# Mutating an antibody Fv against ribosomal protein mL49

The target is large ribosomal subunit protein mL49 from Tigriopus californicus.

Target sequence: MLPVYIHHNIKSQVMRTKVARVDGDLFALRDDLKKFLFERYQMDFISQVGEVYGKVIFRGDFEQDFKEFLIAKGF

Starting Fv, numbered sequentially along each chain: VH: EVKLEESGGGLVQPGGSMKLSCAASGFAFSFMYMDWVRQSPEKGLEWVAEIKTKAYNYAIHYAESVKGRFTVSRDDSKSSVYLQMNSLRAEDTGIYYCSGEYLQYWGQGTLVTVSA VL: QVVLTQSPGIMSASPGEKVTITCSASSSLDEVYWFQQKPGTSPKLWIYSTSNLMSGVPARFRGSGSGTSYSLTISRMEAEDAATYYCQQDEGYPWTFGGGTKLEIK

Backbone model:
């Protein structure tokens, strides 16, 4: 089971994609995901690191994108 | 490298119609939600509408003030989004911005003036 | 819908002065966004998710707050910071903006 999931705001339908840390640096993970999305979409998506809960959060629906990324990294 | 450019604004009488266009380039347009936001001195910034992507059946949301009068659409093959405005009122006067990715990217705007 | 009330509507600050702009929400929010707009240009996303600076935003800017009370702070005013600042909420449709705070340099 990959540690990627979406928080869906029902009222506004704003989606946030969260990636839980398995091991390693959350900021490095965030940077790698930013680069991955830029290669696909030619856009720099906003993101934040939720250090308290060990997650990286992107605004947008990137569930499938991040699952593919993690599979390619051997998760 | 993201570029959004609005066009189609101008002067129109109350009750009239106008169609705005927004041409996009430099990114994967078909995967970006697109919004219209307008601005006037009297009301400031006002979100108008959003159109989602094909994955969400191009679902649309409107501000209550424009519902039933405005129609948003997009053509992914032309990397363009449109705003059809009908039954225009004086209070619809303002600068209309095309915006993308939850208001992260903005065009320069096109002026719509509704005046008798 | 959520009403965002900004204070003050207009203010002036001297170079080097600390500036605080507030945004009050009619109901509790998880976060707000801040936009900077200069005359003749479109708004720019400046601060996202309450406290995160967009790339290229000077470190003298800070966003903070929770619930119904949020603020944008400039630790030391510079001339280039003169602009109108808007807060924005995405908690529910319609997305709404504050009325803006016009910040002028003395």
């Amino acid at each position: 089971m990959l540690p990627v999931y979406i928080h869906h705001n029902i009222k506004s339908q704003v989606m946030r994609t969260k990636v839980a840390r398995v091991d390693g640096d959350l900021f490095a993970l965030r940077d790698d995901l930013k680069k991955f999305l830029f290669e696909r979409y030619q856009m720099d998506f906003i993101s934040q690191v939720g250090e308290v809960y060990g997650k990286v959060i992107f605004r947008g629906d990137f569930e499938q994108d991040f699952k593919e990324f993690l599979i390619a990294k051997g998760f | 490298e993201v570029k959004l450019e609005e066009s189609g604004g101008g002067l129109v009488q109350p009750g009239g119609s106008m169609k705005l266009s927004c041409a996009a380039s430099g990114f994967a347009f078909s995967f970006m939600y697109m919004d219209w936001v307008r601005q006037s001195p009297e009301k400031g910034l006002e979100w108008v509408a959003e159109i989602k992507t094909k994955a969400y059946n191009y679902a649309i949301h409107y501000a209550e003030s424009v519902k039933g009068r405005f129609t948003v659409s997009r053509d992914d093959s032309k990397s363009s989004v449109y705003l059809q405005m009908n039954s225009l009122r004086a209070e619809d006067t303002g600068i209309y911005y095309c915006s993308g990715e939850y208001l992260q990217y903005w065009g320069q705007g096109t002026l719509v003036t509704v005046s008798a | 819908q959520v009403v965002l009330t900004q204070s003050p509507g207009i203010m002036s600050a001297s170079p080097g002065e600390k500036v605080t702009i507030t945004c009050s929400a009619s109901s509790s929010l998880d976060e707000v966004y801040w936009f900077q707009q200069k005359p003749g240009t479109s708004p720019k996303l400046w601060i996202y998710s309450t406290s995160n600076l967009m790339s290229g935003v000077p470190a003298r800017f800070r966003g903070s707050g929770s619930g119904t009370s949020y603020s944008l702070t400039i630790s030391r005013m510079e001339a280039e910071d003169a602009a109108t600042y808007y807060c924005q909420q995405d908690e529910g449709y319609p997305w709404t903006f504050g009325g803006g705070t016009k910040l002028e340099i003395k």

All structures and binding changes described here come from computation, not experiment.

## Heavy G26->L + heavy Y56->E + heavy E101->G

Heavy G26 grazes target Q42, while heavy Y56 lies against target M15 and hydrogen-bonds to D61. In CDR-H3, heavy E101 rests on target M43 and F45 and bonds to R59 through its backbone.

Computed binding goes down sharply. The variant cannot be placed reliably on the target, so no contacts explain the loss.

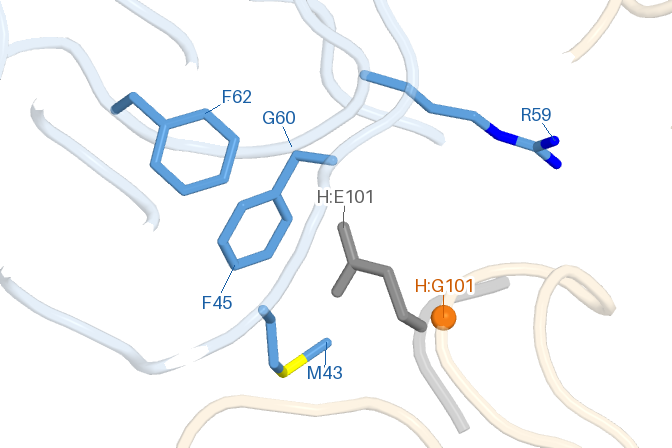
Heavy E101->G near target M43, F45 and R59, with the old side chain gray, the new one orange and the target blue. Dashes in these pictures mark polar contacts in a single prediction; the discussion ignores those that don't recur across predictions.

## Heavy F27->V + heavy E101->Q + light E91->D

Heavy F27, in CDR-H1, contacts target Q42 and M43, and heavy E101 covers M43 and F45. The backbone of light E91 bonds to target N9.

This variant is expected to be a much stronger binder and becomes the running best. Heavy V27 retains target M43, heavy Q101 keeps the glutamate's contacts, and light D91 only skims the target. Heavy A28 and K52 gain hydrogen bonds to target Q42 and Q13. A neutral amide may suit the nonpolar M43 and F45 better than a charge, though no mutation is isolated.

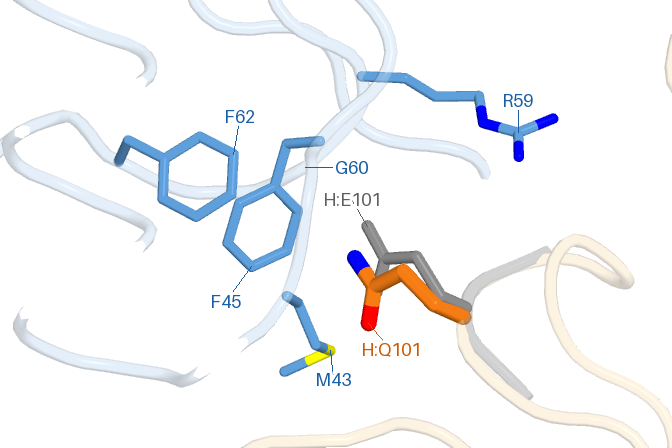
Heavy E101->Q beside target M43, F45 and R59.

## Light Y48->R + light Y93->D

Light Y48, a framework residue, lies against target I46 and S47 and bonds to the S47 backbone. Light Y93, in CDR-L3, covers target S12 and Q13 and shares a backbone hydrogen bond with K11.

The predicted effect is strongly negative. Light R48 comes close to the like-charged target R30, and light D93 merely brushes S12. Repulsion and lost packing could both contribute.

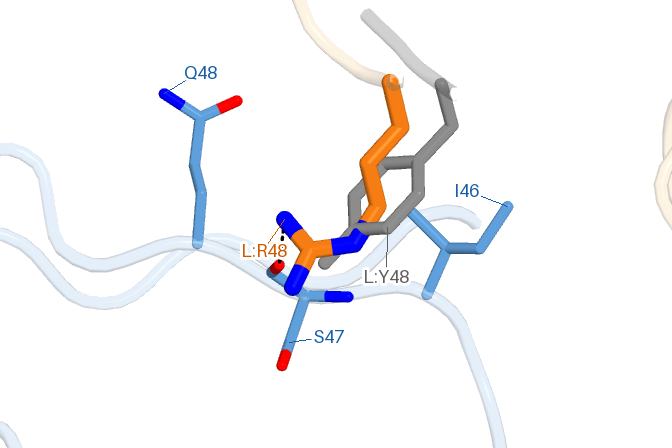
Light Y48->R beside target I46, S47 and Q48.

## Heavy F31->H + light Y48->T + light G92->D

Heavy F31 rests on target Y41, light Y48 on I46 and S47, and light G92 hardly reaches K11 and S12.

The combination is expected to enhance affinity and becomes the running best. Heavy H31 keeps target Y41, and light T48 keeps I46 while giving up S47. Light D92 forms a new salt bridge with target K11, a plausible source of the gain, although the mutations share the credit.

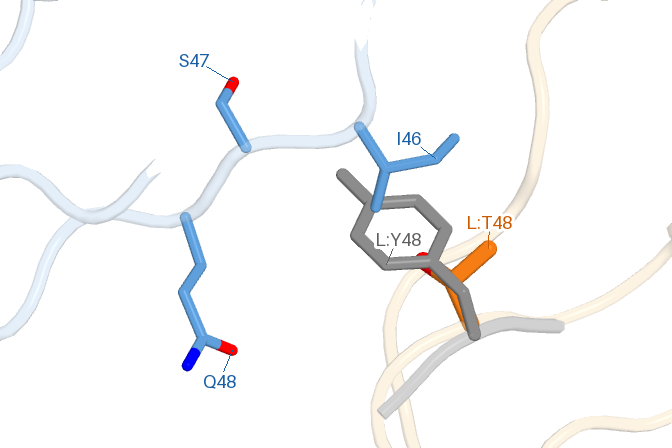
Light Y48->T beside target I46, S47 and Q48.

## Heavy G26->T + heavy Y33->H + light D90->E

Heavy G26 sits at the fringe near target Q42, and heavy Y33 contacts M15. Light D90 touches target V14, pairs with R16 and bonds to S12 through its backbone.

Computed binding falls steeply. Light E90 pairs with both target R16 and R59, but heavy H33 leaves M15. Heavy T26 grazes target M43, and nearby heavy A28 loses its bonds to Y41 and Q42. Replacing the flexible glycine may distort CDR-H1.

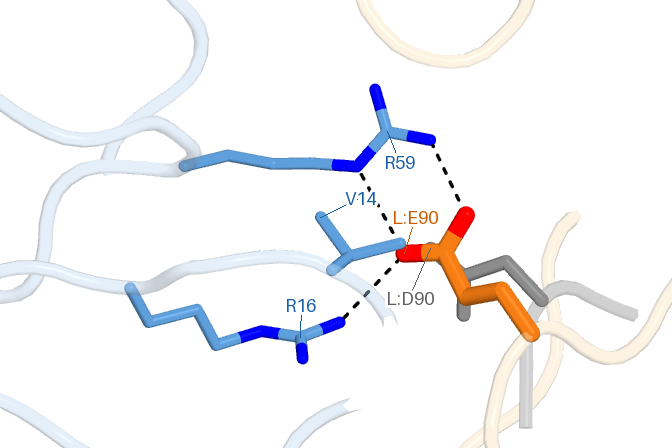
Light D90->E among target V14, R16 and R59.

## Heavy M34->A + light Y93->L

Heavy M34 has no lasting contact with the target. Light Y93 lies over target S12 and Q13, its backbone bonded to K11.

The predicted effect is positive, and this variant becomes the running best. Light L93 preserves the tyrosine's contacts, so the ring appears dispensable, and heavy A34 stays off the target. Heavy K52 gains contact with target M15, while light D91 loses a bond to N9. These shifts do not clearly explain the gain.

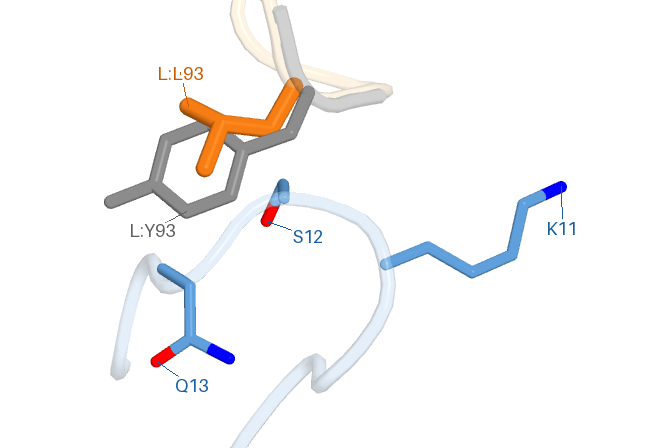
Light Y93->L beside target K11, S12 and Q13.

## Heavy Y105->F + light Y33->T + light T48->N

Heavy Y105 contacts target M43 and bonds to the D44 backbone. Light Y33 bonds to target R16 and lies against R59, while light T48 touches I46.

A weaker binder is expected. Heavy F105 keeps target M43 but lacks the hydroxyl to bond to D44, and light N48 keeps I46. Light T33 scarcely reaches target R59, and the light D90 salt bridge with R16 disappears. Lost polar contacts probably account for the decline.

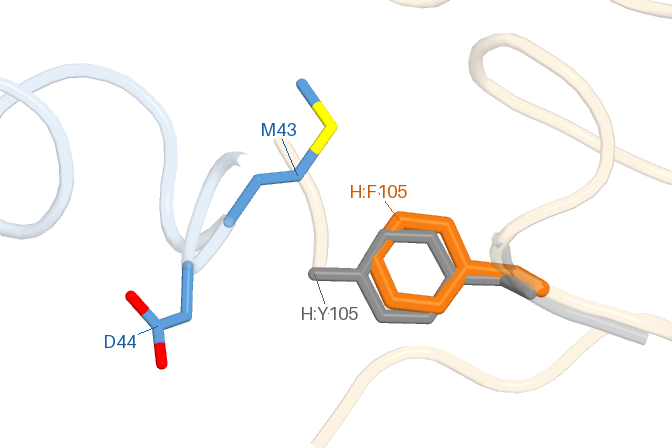
Heavy Y105->F beside target M43 and D44.

## Heavy M32->L + heavy Q104->Y

Heavy M32 rests on target M43. Heavy Q104 touches target I46 and bonds to the D44 backbone.

The pair is expected to reduce affinity. Heavy L32 retains target M43, and heavy Y104 spreads over D44, F45 and I46, bonding to D44 but no longer to its backbone. Heavy Y102 loses its backbone bond to target R59, suggesting that the bulky ring displaces CDR-H3.

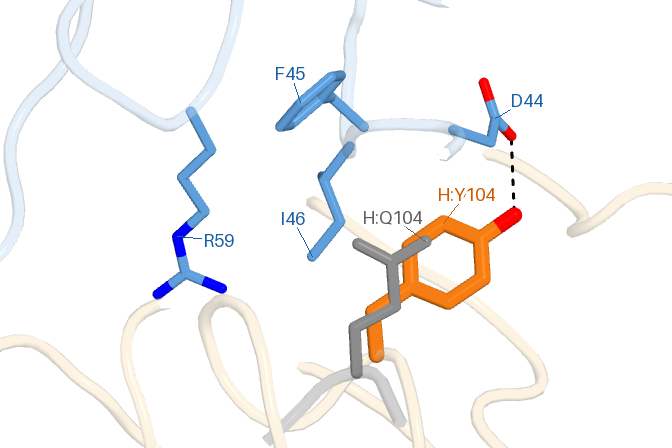
Heavy Q104->Y beside target D44, F45 and I46.

## Light T48->N + light L93->Q + light W95->T

Light T48 contacts target I46, and light L93 covers S12 and Q13. Light W95 lies against target V14 and bonds to the S12 backbone.

Computed binding drops substantially. Light N48 adds a bond to the target S47 backbone, but light Q93 leaves S12, and light T95 retains only a backbone bond to Q13. Heavy-chain contacts with target Q13 and M15 also go. The large tryptophan may brace this stretch for both chains.

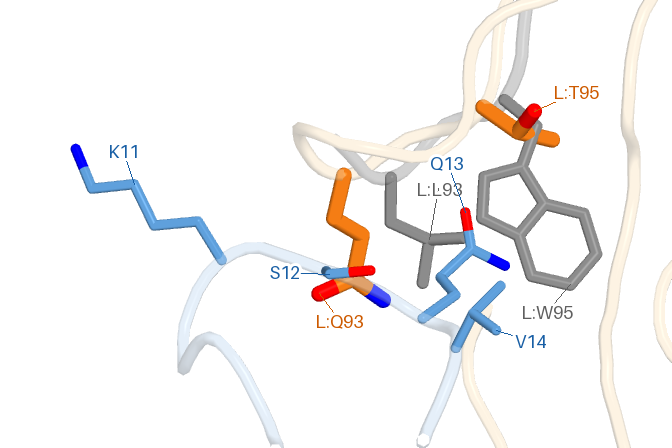
Light L93->Q and light W95->T along target K11 to V14.

## Heavy Y56->R + light N52->R + light D90->F

Heavy Y56 contacts target M15 and bonds to D61, and light N52 skims S47 and Q48. Light D90 touches target V14 and now pairs with both R16 and R59.

This is expected to be a much weaker binder. Heavy R56 forms a salt bridge with target D61, and light R52 reaches Q48. Light F90 keeps target V14 and gains a backbone bond with Q13, but cannot balance the arginines' charge, a likely cost.

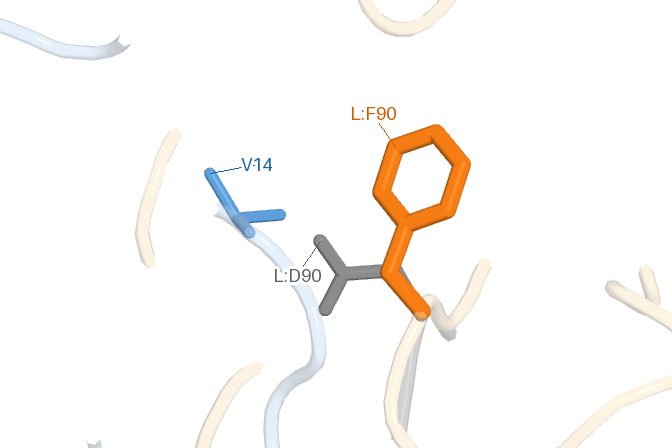
Light D90->F near target V14, with the old binder superimposed on the new pose.

## Heavy Y56->W + heavy Q104->L + light D91->L

Heavy Y56 spans target M15 and D61, heavy Q104 bonds to the D44 backbone, and light D91 lightly touches N9, K11 and S12.

The predicted effect is large and negative. Heavy W56 keeps the tyrosine's contacts and adds target H8, while light L91 remains peripheral. Heavy L104 contacts target F45 and I46 but cannot bond to D44, and heavy Y102 again loses its bond to R59. Extra nonpolar contact apparently does not replace these bonds.

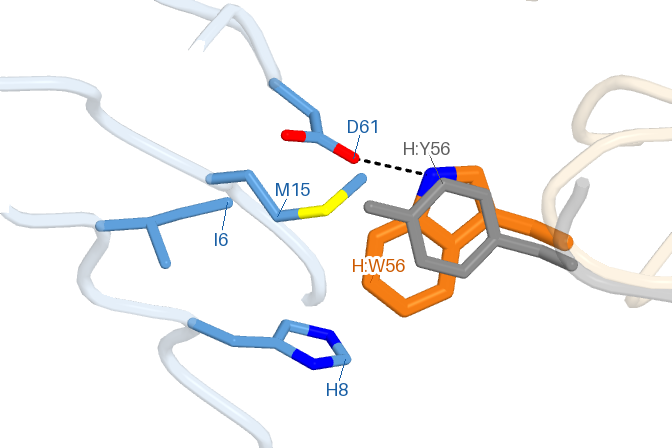
Heavy Y56->W near target H8, M15 and D61.

## Light Y33->S + light D92->N

Light Y33 engages target R16 and R59, and light D92 pairs with K11.

Computed binding goes down. Light N92 reduces the salt bridge with target K11 to a hydrogen bond, and light S33 hardly reaches R59. As with threonine at this position, light D90 loses target R16 and heavy Y102 loses its bond to R59. The light-chain tyrosine may therefore hold the arginines in place.

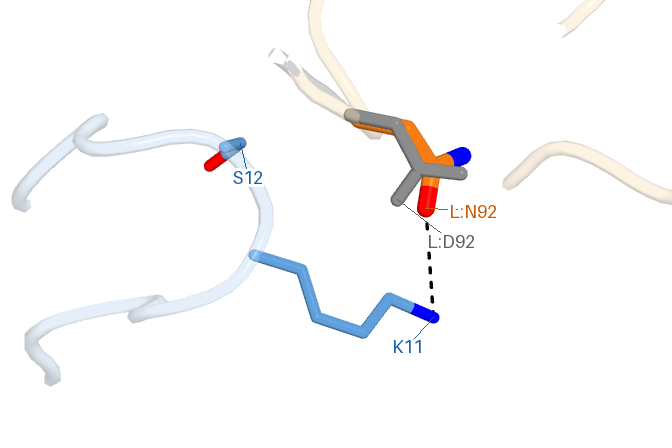
Light D92->N beside target K11 and S12.

## Heavy V27->M + heavy Y56->L + heavy Q104->H

Heavy V27 touches target M43, heavy Y56 spans M15 and D61, and heavy Q104 contacts I46 and the D44 backbone.

Computed binding is essentially unchanged, and the running best stays. Heavy M27 keeps target M43. Heavy L56 keeps M15 but releases target D61, whose backbone now bonds to heavy Y33. Unlike tyrosine or leucine, heavy H104 preserves the bond to the target D44 backbone, which may explain why it is tolerated.

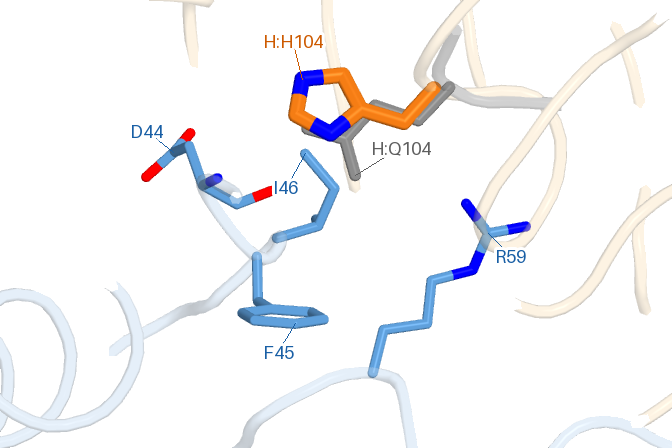
Heavy Q104->H beside target D44, F45 and I46.

## Heavy A28->N + heavy H31->F

Both original residues rest on target Y41, and the heavy A28 backbone bonds to Y41 and Q42.

These mutations are expected to reduce affinity. Heavy N28 and F31 keep the same contacts, leaving the loss unexplained. The outcome is consistent with a preference for histidine at heavy 31, but the asparagine could equally be responsible.

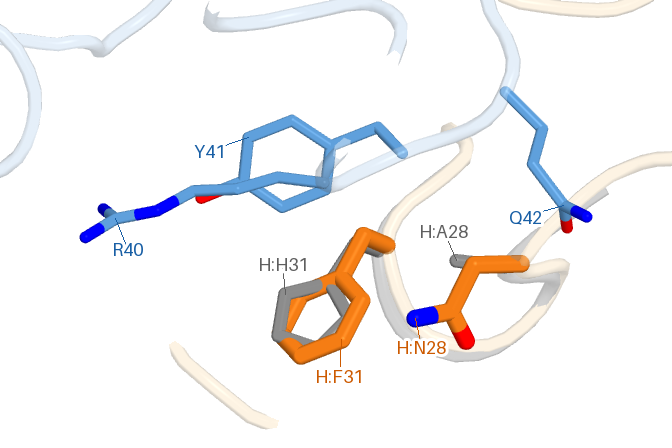
Heavy A28->N and heavy H31->F near target R40, Y41 and Q42.

## Heavy H31->L + light E31->A

Heavy H31 lies against target Y41, and light E31, in CDR-L1, forms a salt bridge with R16.

A far weaker binder is expected. Heavy L31 still touches target Y41, although heavy A28 no longer rests against it. Light A31 loses the target altogether, and the missing salt bridge is a likely contributor.

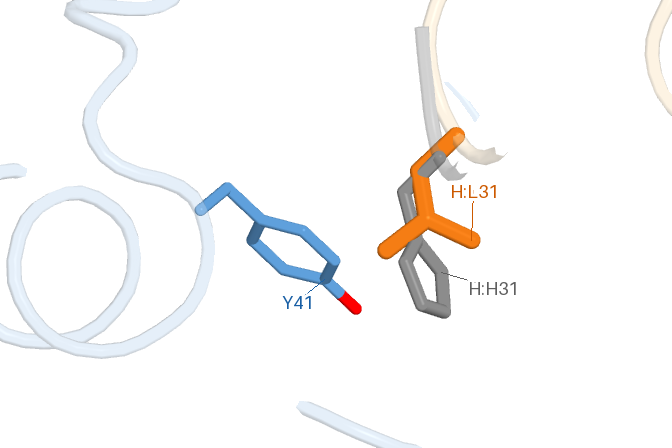
Heavy H31->L beside target Y41.

## What mL49 wants from a binder

The best design overall carries heavy F27->V + F31->H + M34->A + E101->Q and light Y48->T + E91->D + G92->D + Y93->L. It is predicted to bind much more strongly than the starting Fv, with a confidently modelled interface.

Final sequence: VH: EVKLEESGGGLVQPGGSMKLSCAASGVAFSHMYADWVRQSPEKGLEWVAEIKTKAYNYAIHYAESVKGRFTVSRDDSKSSVYLQMNSLRAEDTGIYYCSGQYLQYWGQGTLVTVSA VL: QVVLTQSPGIMSASPGEKVTITCSASSSLDEVYWFQQKPGTSPKLWITSTSNLMSGVPARFRGSGSGTSYSLTISRMEAEDAATYYCQQDDDLPWTFGGGTKLEIK

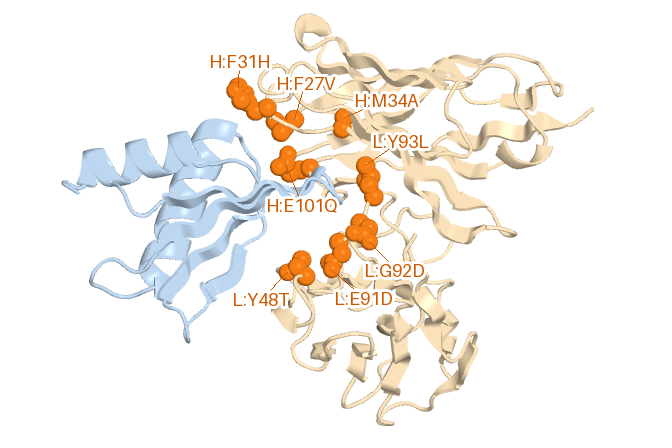
The final complex, with the target pale blue, the binder pale orange and side chains that differ from the start as orange spheres.

Because mutations come in groups, preferences at single positions remain inferences. The predictions favor acidic light-chain residues facing the target's basic ones: light E31 at R16, light D90 between R16 and R59, and light D92 at K11, with light Y33 supporting the arginines. Along target S12 to V14, they favor the nonpolar bulk of light L93 and W95.

Around target Y41 to I46, the predictions favor close packing combined with backbone hydrogen bonds. Heavy A28 and H31 meet target Y41, heavy V27, M32 and the neutral Q101 cover M43, and light T48 suffices at I46. Heavy Y105 and a glutamine or histidine at heavy 104 bond to the target D44 backbone. Heavy Y102 holds target V14 and R59, while heavy Y33 and a tyrosine or leucine at heavy 56 cover M15.

The predictions disfavor removing the light-chain acids, shrinking light Y33 or W95, replacing heavy G26, putting a charge at heavy 56, or bringing an arginine near target R30. Added contacts seem to help little when they cost existing salt bridges or backbone hydrogen bonds.